# A helical minibinder against LptB

A phenylalanine on a surface loop marks this site on LptB, the ATP-binding protein of the lipopolysaccharide export system, here from a Myxococcales bacterium. The binder has 73 residues and three helices. All structures and binding outcomes below come from computation, and none has been measured.

Target sequence: MSLLLAKGLVRRFGNRRVVDGVDLTLEPGQTVGLLGPNGAGKTTTFRLIAGLLRPEQGRIEFDGKDVSDWPLHRRARAGLGYLAQECSLFPGMSVRENLLTAAALGGIRKDEARERADALLERLDLGRVEHAQDHTLSGGERRRAEIGRALMVNPKVLLFDEPFAGVDPVAVASLQEEIQKLASTGLAVLITDHAVAATFAICDQVSILNEGRVLVSGAPETVSSDPLVRAAYLGPE

Starting binder: NFIFKLLIFLMAFAFSDNALDALEDMEKYYRRIEKNAKDEKQKKEAKEILKVLEEAKKLVKKDEKEDKKEKKD

Predicted complex (target, then binder):
């Protein structure tokens, strides 16, 4: 039984079926990438799973429950966390205040929240910026702070919406390592990004979309050598 | 649009049965910033966040009504 199951997802914009019968599964501890050329339907599929859009057909099951009609906040309450590309820290609040506020919103007791925040600040190498506000953080520091905030409520899944966008090359490697560490603890990860190589490097499985449908799914090395994927997406090499 | 992005931003958090208290604490925090801010950009941001917090409180109250209805059923 999969932790997250999307089956037969369909979504139209105007006359076009942007997502046209997409299936996807995600299991605990698994990192899955959702990739494809521009216009292939990957962003729309991602947002259907997150609850930002409703599917016209198909279903989404999470942790044994049909969540197809649930809005984002109800899915989050059930353990399906979402890290938006344009997510920022709460204005005026420090990194630590952001962690504690998320814990409070999630019903974590204050003494437990403080202990968890201390542990996450150390683990994510955020001690030096614990009392800093968003505008003083590097892109890598901000991304790690956002991850820490999402982790305060102990999610089962994190949906990473373009986590490498705007992150310099050195910080990308650090973020890749952090995502892999998260998966090793049992957290399930779904990623969509334009950085193909960076995403392939950390995924257990990749689904390649083309024209609203899954063209192929498999391990990164298998997918990267697939003639259909090279014809539609990666090129002849 | 900015308000929609803030609502998505806030709603990406898990809401517990006790989330209303946390949202009210956030409101107190941003009302203080709105009142005391020297920078007009900061004051404008606080006003927008307060609008988003009010919408989040409506969602929490709606969820509480639905939870109570399910328990009675």
């Amino acid at each position: 039984m999969s932790l997250l199951l999307a089956k037969g997802l369909v979504r139209r914009f105007g006359n076009r079926r942007v997502v046209d019968g997409v299936d996807l599964t995600l299991e605990p501890g698994q990192t899955v990438g959702l990739l494809g050329p521009n216009g292939a339907g990957k962003t729309t599929t991602f947002r259907l799973i997150a609850g930002l859009l409703r599917p016209e057909q198909g279903r989404i099951e999470f942790d044994g429950k049909d969540v197809s009609d649930w809005p984002l906040h109800r899915r989050a309450r059930a353990g399906l966390g979402y890290l938006a590309q344009e997510c920022s820290l709460f204005p005026g609040m420090s990194v630590r205040e952001n962690l504690l506020t998320a814990a409070a919103l999630g019903g974590i007791r204050k003494d437990e929240a403080r202990e968890r925040a201390d542990a996450l600040l150390e683990r994510l190498d955020l001690g030096r910026v614990e009392h800093a506000q968003d505008h003083t953080l590097s892109g890598g520091e901000r991304r790690r702070a956002e991850i820490g905030r999402a982790l305060m409520v102990n999610p089962k899944v994190l949906l990473f919406d373009e986590p490498f966008a705007g992150v310099d090359p050195v910080a990308v490697a650090s973020l890749q390592e952090e995502i892999q560490k998260l998966a090793s603890t049992g957290l399930a990860v779904l990623i969509t990004d334009h950085a193909v190589a960076a995403t392939f490097a950390i995924c257990d499985q990749v689904s390649i979309l083309n024209e609203g449908r899954v063209l192929v799914s498999g391990a990164p090395e298998t997918v990267s050598s697939d003639p259909l994927v090279r014809a539609a997406y990666l090129g002849p090499e | 649009n900015f308000i929609f992005k803030l609502l998505i931003f806030l709603m990406a958090f898990a809401f517990s049965d006790n989330a209303l208290d946390a949202l009210e604490d956030m409101e107190k925090y941003y009302r203080r910033i709105e009142k005391n801010a020297k920078d007009e950009k900061q004051k404008k941001e606080a006003k927008e966040i307060l609008k988003v917090l009010e919408e989040a409180k409506k969602l929490v109250k709606k969820d509480e009504k639905e939870d109570k209805k399910e328990k009675k059923d």

The phenylalanine is target Phe90. In the starting model, binder Phe9, Leu10, Phe13 and Met26 gather around it, and the binder's second helix lies along target Leu105. At the polar edges, binder Lys5 pairs with target Glu86, while binder Phe15 lies against target His73, near Arg77. Each design makes several replacements, always in the binder, starting from the best design so far.

## Around the Phe90 loop

The first design makes Lys5→Arg, Tyr30→Phe and Glu66→Phe, and predicted binding deteriorates relative to the start. Arg5 keeps the salt bridge to target Glu86, and Phe66 reaches target Arg74. Phe30 still touches target Met93 but, lacking a hydroxyl, loses the hydrogen bond to the Pro91 backbone. That is a plausible cost, and the starting binder stays.

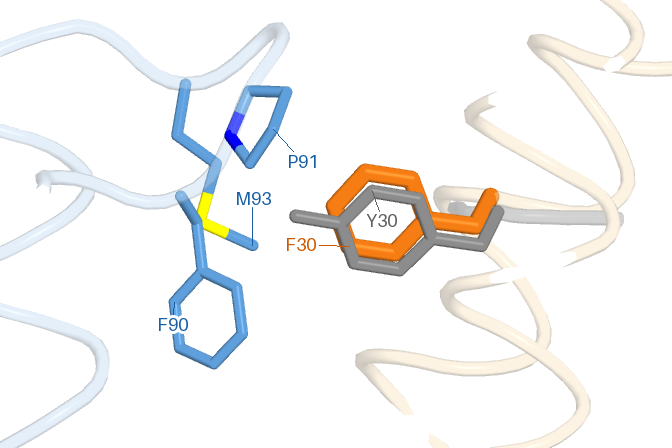
Tyr30→Phe beside target Phe90, Pro91 and Met93, with the old side chain gray, the new one orange and target residues blue. Each close-up shows one of several predicted models, with close polar atoms joined by dashes; some don't hold up in repeat predictions, and the text doesn't count them.

For Phe9→Tyr, Phe15→Glu and Leu59→Gln, the computed outcome is a loss. Tyr9 hydrogen-bonds to the backbone of target Cys87 but gives up Ser88, Phe90 and Arg149, so a polar bond may be a poor trade for ring packing here. Glu15 shifts from target His73 toward Ala76 and Arg77, and Gln59 also leaves His73.

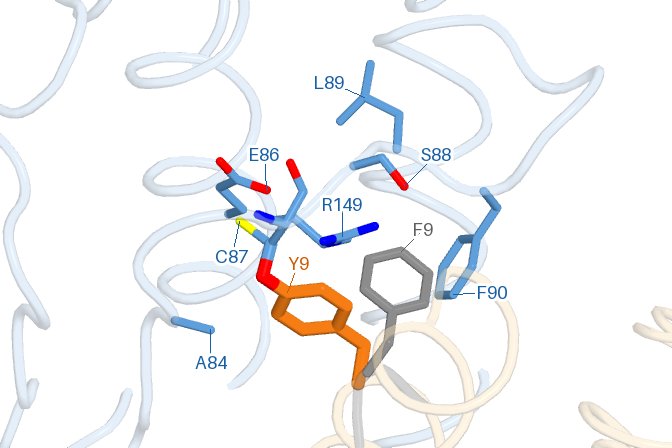
Phe9→Tyr with target Cys87, Ser88, Phe90 and Arg149.

With Phe9→Trp, Ala12→Arg and Tyr30→Arg, predicted engagement fades sharply. The model cannot place this binder reliably, so its contacts are unknown. Tryptophan may crowd the space beside target Phe90, and arginine may suit neither the surface of target Leu72, Ala76 and Tyr82 nor the old role of Tyr30.

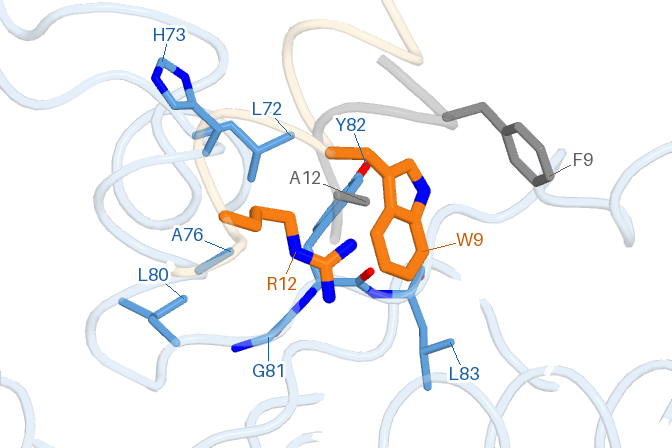
Phe9→Trp and Ala12→Arg, laid onto the earlier design's pose, with target Leu72, His73, Ala76 and Tyr82.

## The Glu97 and His73 flanks

The next design pairs Met11→Glu with Tyr29→Arg, and the predicted effect is favorable. Arg29 preserves the tyrosine's hydrogen bond to the target Gly92 backbone and its contact with Met93, while its positive charge adds a salt bridge to Glu97. Where Met11 only grazed the target, Glu11 rests against Leu72 and makes a backbone-to-backbone hydrogen bond with His73. Either could contribute, and both are carried forward in the best design so far.

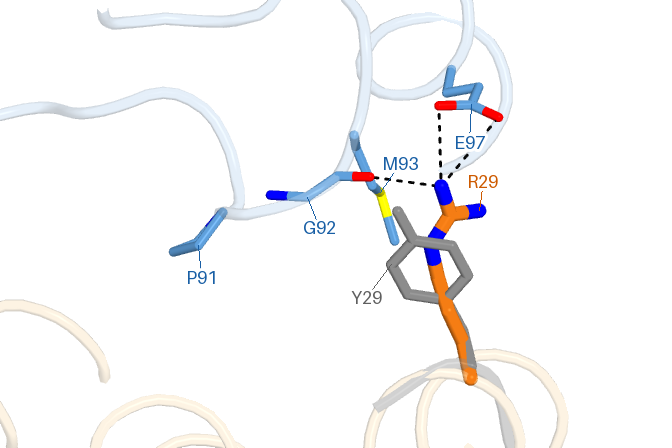
Tyr29→Arg with target Pro91, Gly92, Met93 and Glu97.

With Ala12→Met, Phe15→Glu and Asp63→Val, the modelled interaction benefits. Ala12 reached only target Tyr82, whereas the longer, nonpolar Met12 also covers Leu72 and Ala76. Glu15 hydrogen-bonds to target His73, lies along Arg74 and forms a salt bridge with Arg77, taking over the polar partners of Asp63. Val63 simply leans on His73. Glu15 appeared earlier in a losing design, so its value may depend on its neighbors. All three replacements are kept.

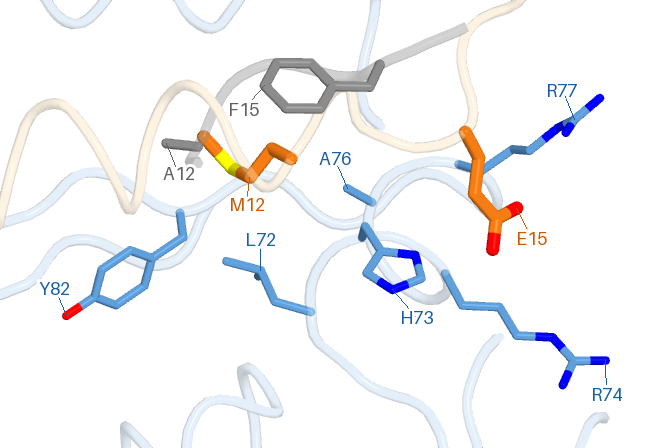
Phe15→Glu and Ala12→Met, with the old binder laid onto the new pose, beside target Leu72, His73, Arg74, Ala76, Arg77 and Tyr82.

## Between Phe90 and Leu105

After Leu10→Phe, Ile49→Leu and Glu70→Asp, predicted binding deteriorates greatly. Phe10 touches target Phe90 and Leu105 as leucine did, Leu49 still meets target Pro91, and position 70 remains off the interface. Binder Lys5 slips from target Ala84, but the contacts do not explain so large a drop.

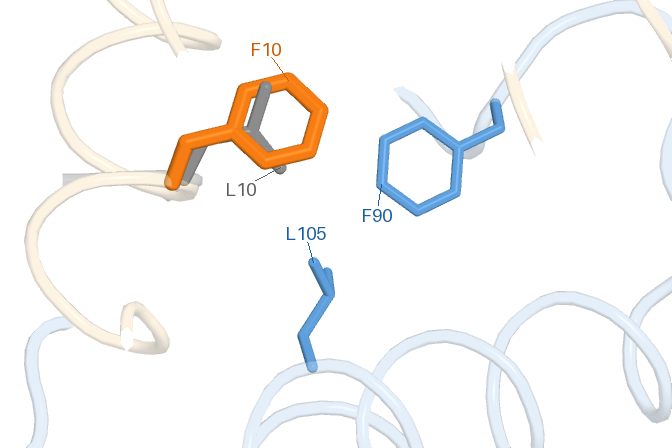
Leu10→Phe with target Phe90 and Leu105.

## The binder's first loop and its surroundings

For Glu11→Tyr, Glu15→Asp and Asn18→Arg, the expected result is a loss. Arg18 adds a hydrogen bond to the backbone of target Gly107, but Tyr11 leaves target Leu72 and Asp15 has no lasting partner. Aspartate carries glutamate's charge on a chain one carbon shorter, which suggests that reach matters here.

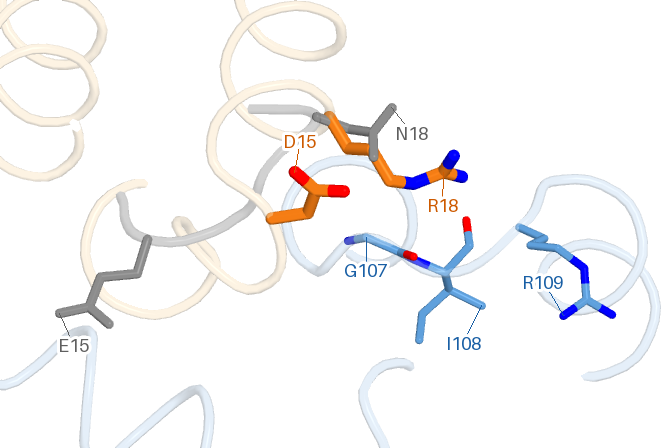
Glu15→Asp and Asn18→Arg, with the old binder laid onto the new pose, and target Gly107, Ile108 and Arg109.

With Glu15→Leu and Val63→Gln, modelled engagement likely fades. Leucine offers neither a charge nor a side-chain hydrogen bond, and it abandons target His73, Arg74 and Arg77 for Leu105. Gln63 moves from target His73 to Arg77, apparently without making up the difference.

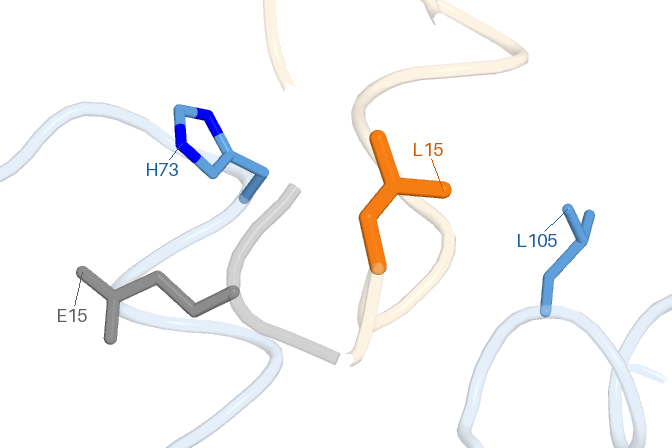
Glu15→Leu, with the old binder laid onto the new pose, beside target His73 and Leu105.

The design with Glu11→Leu, Arg29→Leu and Val63→Gln is predicted to be strongly unfavorable. Leu29 keeps target Met93 but loses the Gly92 hydrogen bond and the Glu97 salt bridge. Leu11 leaves target Leu72. Gln63 hydrogen-bonds to target His73, while binder Glu15 lies less closely against His73 and Arg74. Both flanks are disturbed at once, which may account for the size of the loss.

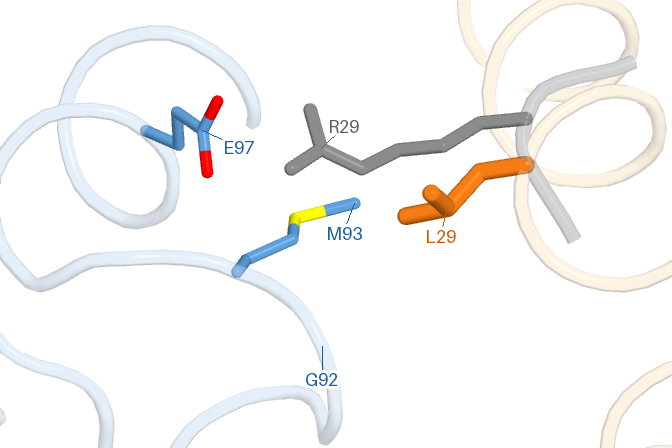
Arg29→Leu with target Gly92, Met93 and Glu97.

With Ile8→Lys and Glu15→Tyr, the computed interaction suffers badly. Lys8 brings a charge to a nonpolar contact, keeping target Leu52 but losing Tyr82. Tyr15 lies against target Ala76 and Arg77 without any of glutamate's polar bonds. Either change could be responsible, and the best design so far is unchanged.

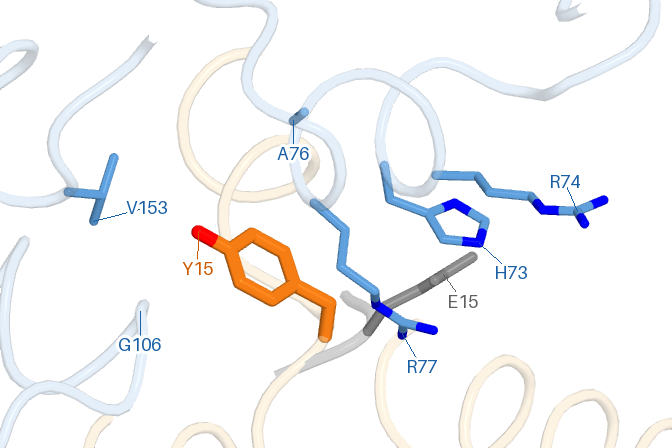
Glu15→Tyr with target His73, Arg74, Ala76 and Arg77.

## The central surface and the Glu86 edge

Following Asn18→Ala, Met26→Leu and Asp67→Ile, predicted binding improves. Leu26 meets the same target residues as methionine: Phe90, Met93 and Thr101. Its less flexible side chain may settle the surrounding packing, since binder Phe9 now reaches target Leu105 and binder Tyr30 reaches Phe90. Ala18 only brushes the target where asparagine touched Gly107, position 67 stays clear of it, and binder Glu15 loses its backbone hydrogen bond to Arg77. The gain cannot be assigned to one replacement, and all three go forward.

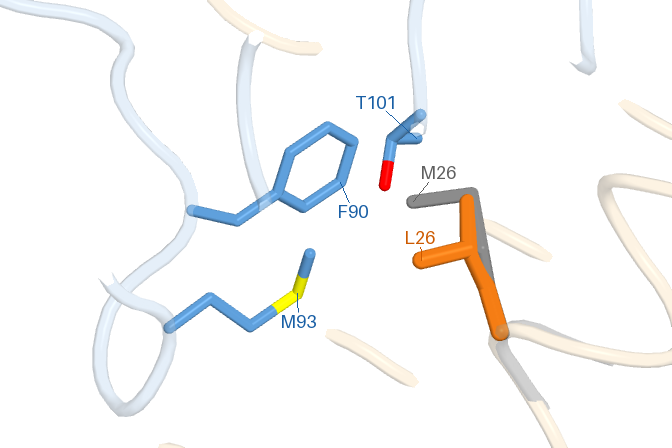
Met26→Leu with target Phe90, Met93 and Thr101.

For Lys5→Arg, Ala22→Val and Lys68→Arg, the predicted outcome is a wash. Arg5 retains the salt bridge to target Glu86 and adds a hydrogen bond to its backbone, but leaves Ala84. Val22 touches target Ala104 and Leu105 just as alanine did, and position 68 has no target partner. These conservative replacements are not kept.

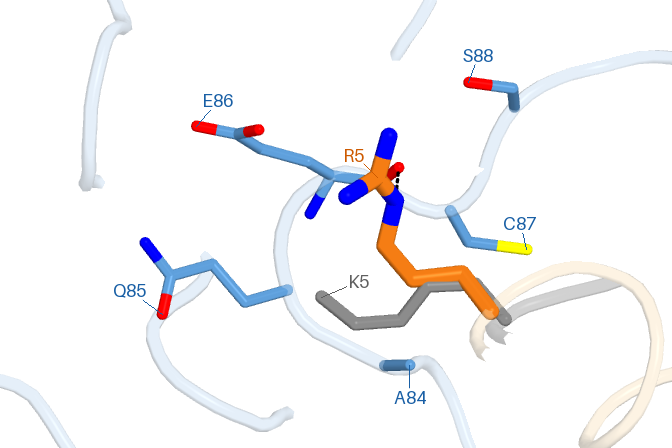
Lys5→Arg with target Ala84, Gln85, Glu86 and Cys87.

With Phe9→Glu, Glu15→Tyr and Arg29→Met, modelled engagement falls steeply. Glu9 turns toward target Cys87 and Ser88, hydrogen-bonding to the Ser88 backbone and vacating Phe90, Ala102, Leu105 and Arg149. Even with that arginine nearby, an acid seems a poor substitute for the ring. Tyr15 deserts the target's His73 patch for Leu105, and Met29 holds target Met93 but neither Gly92 nor Glu97.

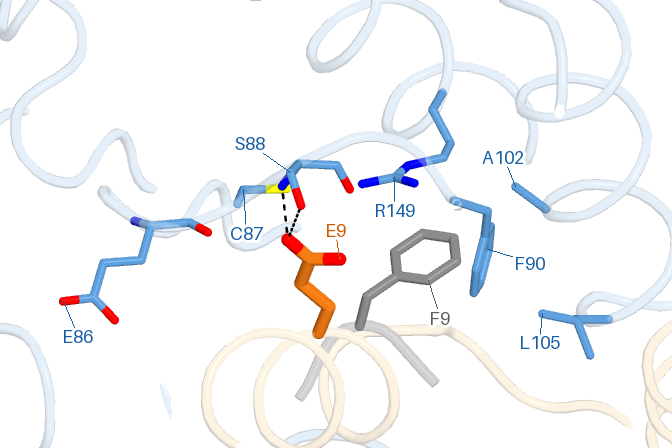
Phe9→Glu with target Cys87, Ser88, Phe90, Ala102, Leu105 and Arg149.

The call on Ala19→Ser, Ala22→Val and Ala46→Tyr is neutral for predicted binding. Ser19, like alanine, only skims target Leu105, and Val22 finds no new partner. Tyr46 gains target Pro91, while binder Leu10 loses Leu105. An added contact need not bring a net gain, and the design is set aside.

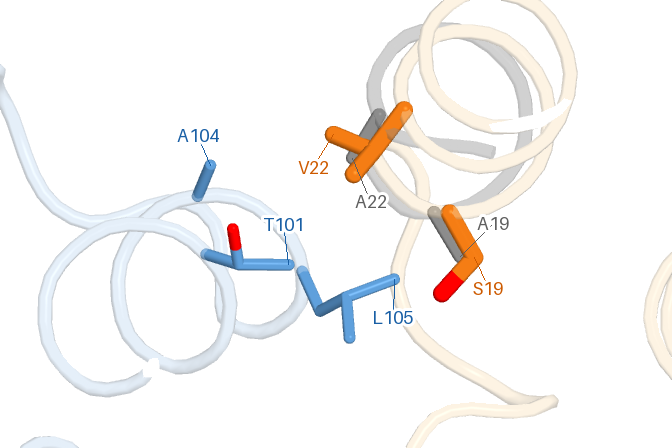
Ala22→Val and Ala19→Ser with target Thr101, Ala104 and Leu105.

Combining Lys5→Arg, Ala19→Ser and Ala22→Val leaves the computed interaction essentially unaffected. Arg5 now keeps target Ala84 and the Glu86 salt bridge, and hydrogen-bonds to the Glu86 and Cys87 backbones. Positions 19 and 22 keep their partners, and binder Leu10 again loses target Leu105. Bonds at an exposed edge compete with water, which may limit their worth. Nothing is carried forward.

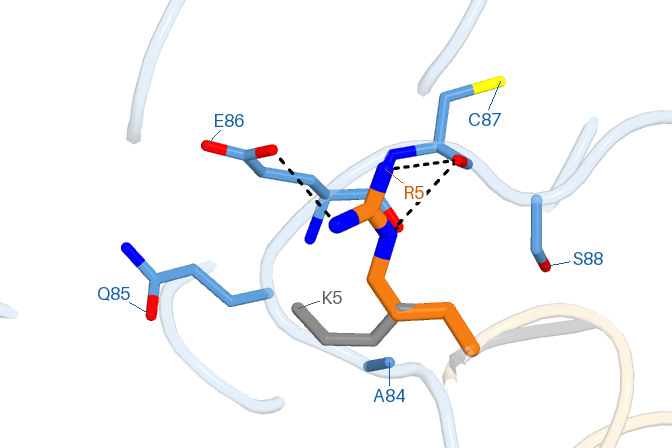
Lys5→Arg with target Ala84, Glu86, Cys87 and Ser88.

## Beside Pro91

With Asp39→Ser, Ile49→Val and Lys51→Glu, predicted binding persists about unchanged. Valine is one carbon smaller than isoleucine but still reaches target Pro91. Positions 39 and 51 make no lasting target contact before or after, consistent with their charges mattering little. The best design so far stands.

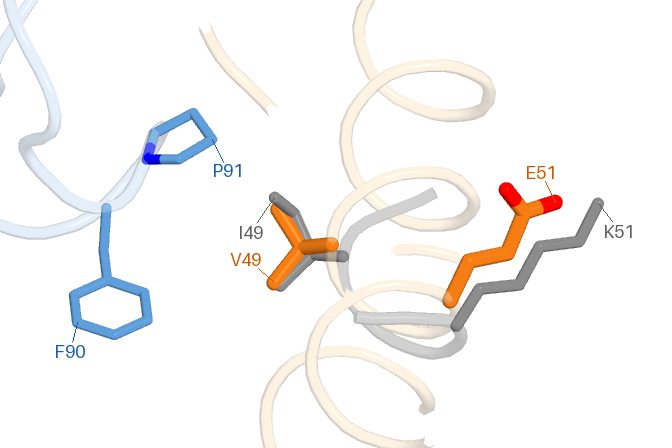
Ile49→Val and Lys51→Glu with target Phe90 and Pro91.

## The whole interface

The best design overall carries Met11→Glu, Ala12→Met, Phe15→Glu, Asn18→Ala, Met26→Leu, Tyr29→Arg, Asp63→Val and Asp67→Ile. It is predicted to bind far better than the start, and its interface is modelled with confidence.

Final binder: NFIFKLLIFLEMFAESDAALDALEDLEKRYRRIEKNAKDEKQKKEAKEILKVLEEAKKLVKKVEKEIKKEKKD

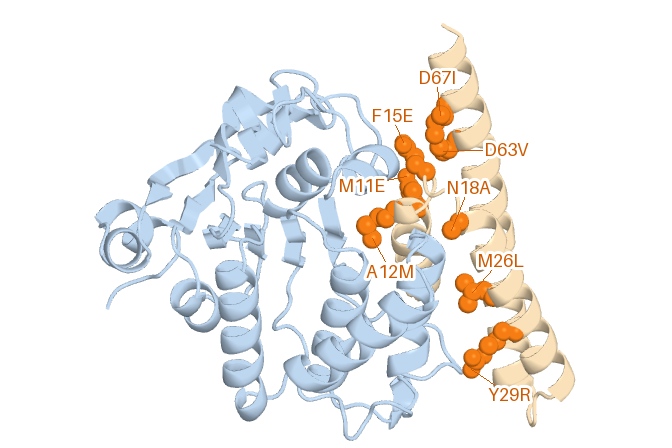
The final complex, with the target pale blue, the binder pale orange and side chains that differ from the start as orange spheres.

The predictions favor a nonpolar center with well-placed polar groups on its flanks, although no replacement was tested alone. Binder Phe9, Leu10, Phe13 and Leu26 cover the surface around target Phe90 and Leu105, while Ile8 and Met12 give nonpolar cover near target Tyr82.

On one flank, the models favor binder Arg29, long and positive, reaching target Gly92 and Glu97, with the hydroxyl of binder Tyr30 beside the Pro91 backbone. On the other, they favor glutamates at binder positions 11 and 15, the first against target Leu72 and the second hydrogen-bonded to His73 beside Arg74 and Arg77. Binder position 5 accepts lysine or arginine opposite target Glu86, position 22 alanine or valine, and position 49 isoleucine or valine.

The predictions argue against larger or charged residues at binder position 9, phenylalanine at 10, a positive charge at 8 or 12, shortening Glu15 or removing its charge, and nonpolar substitutes for Arg29.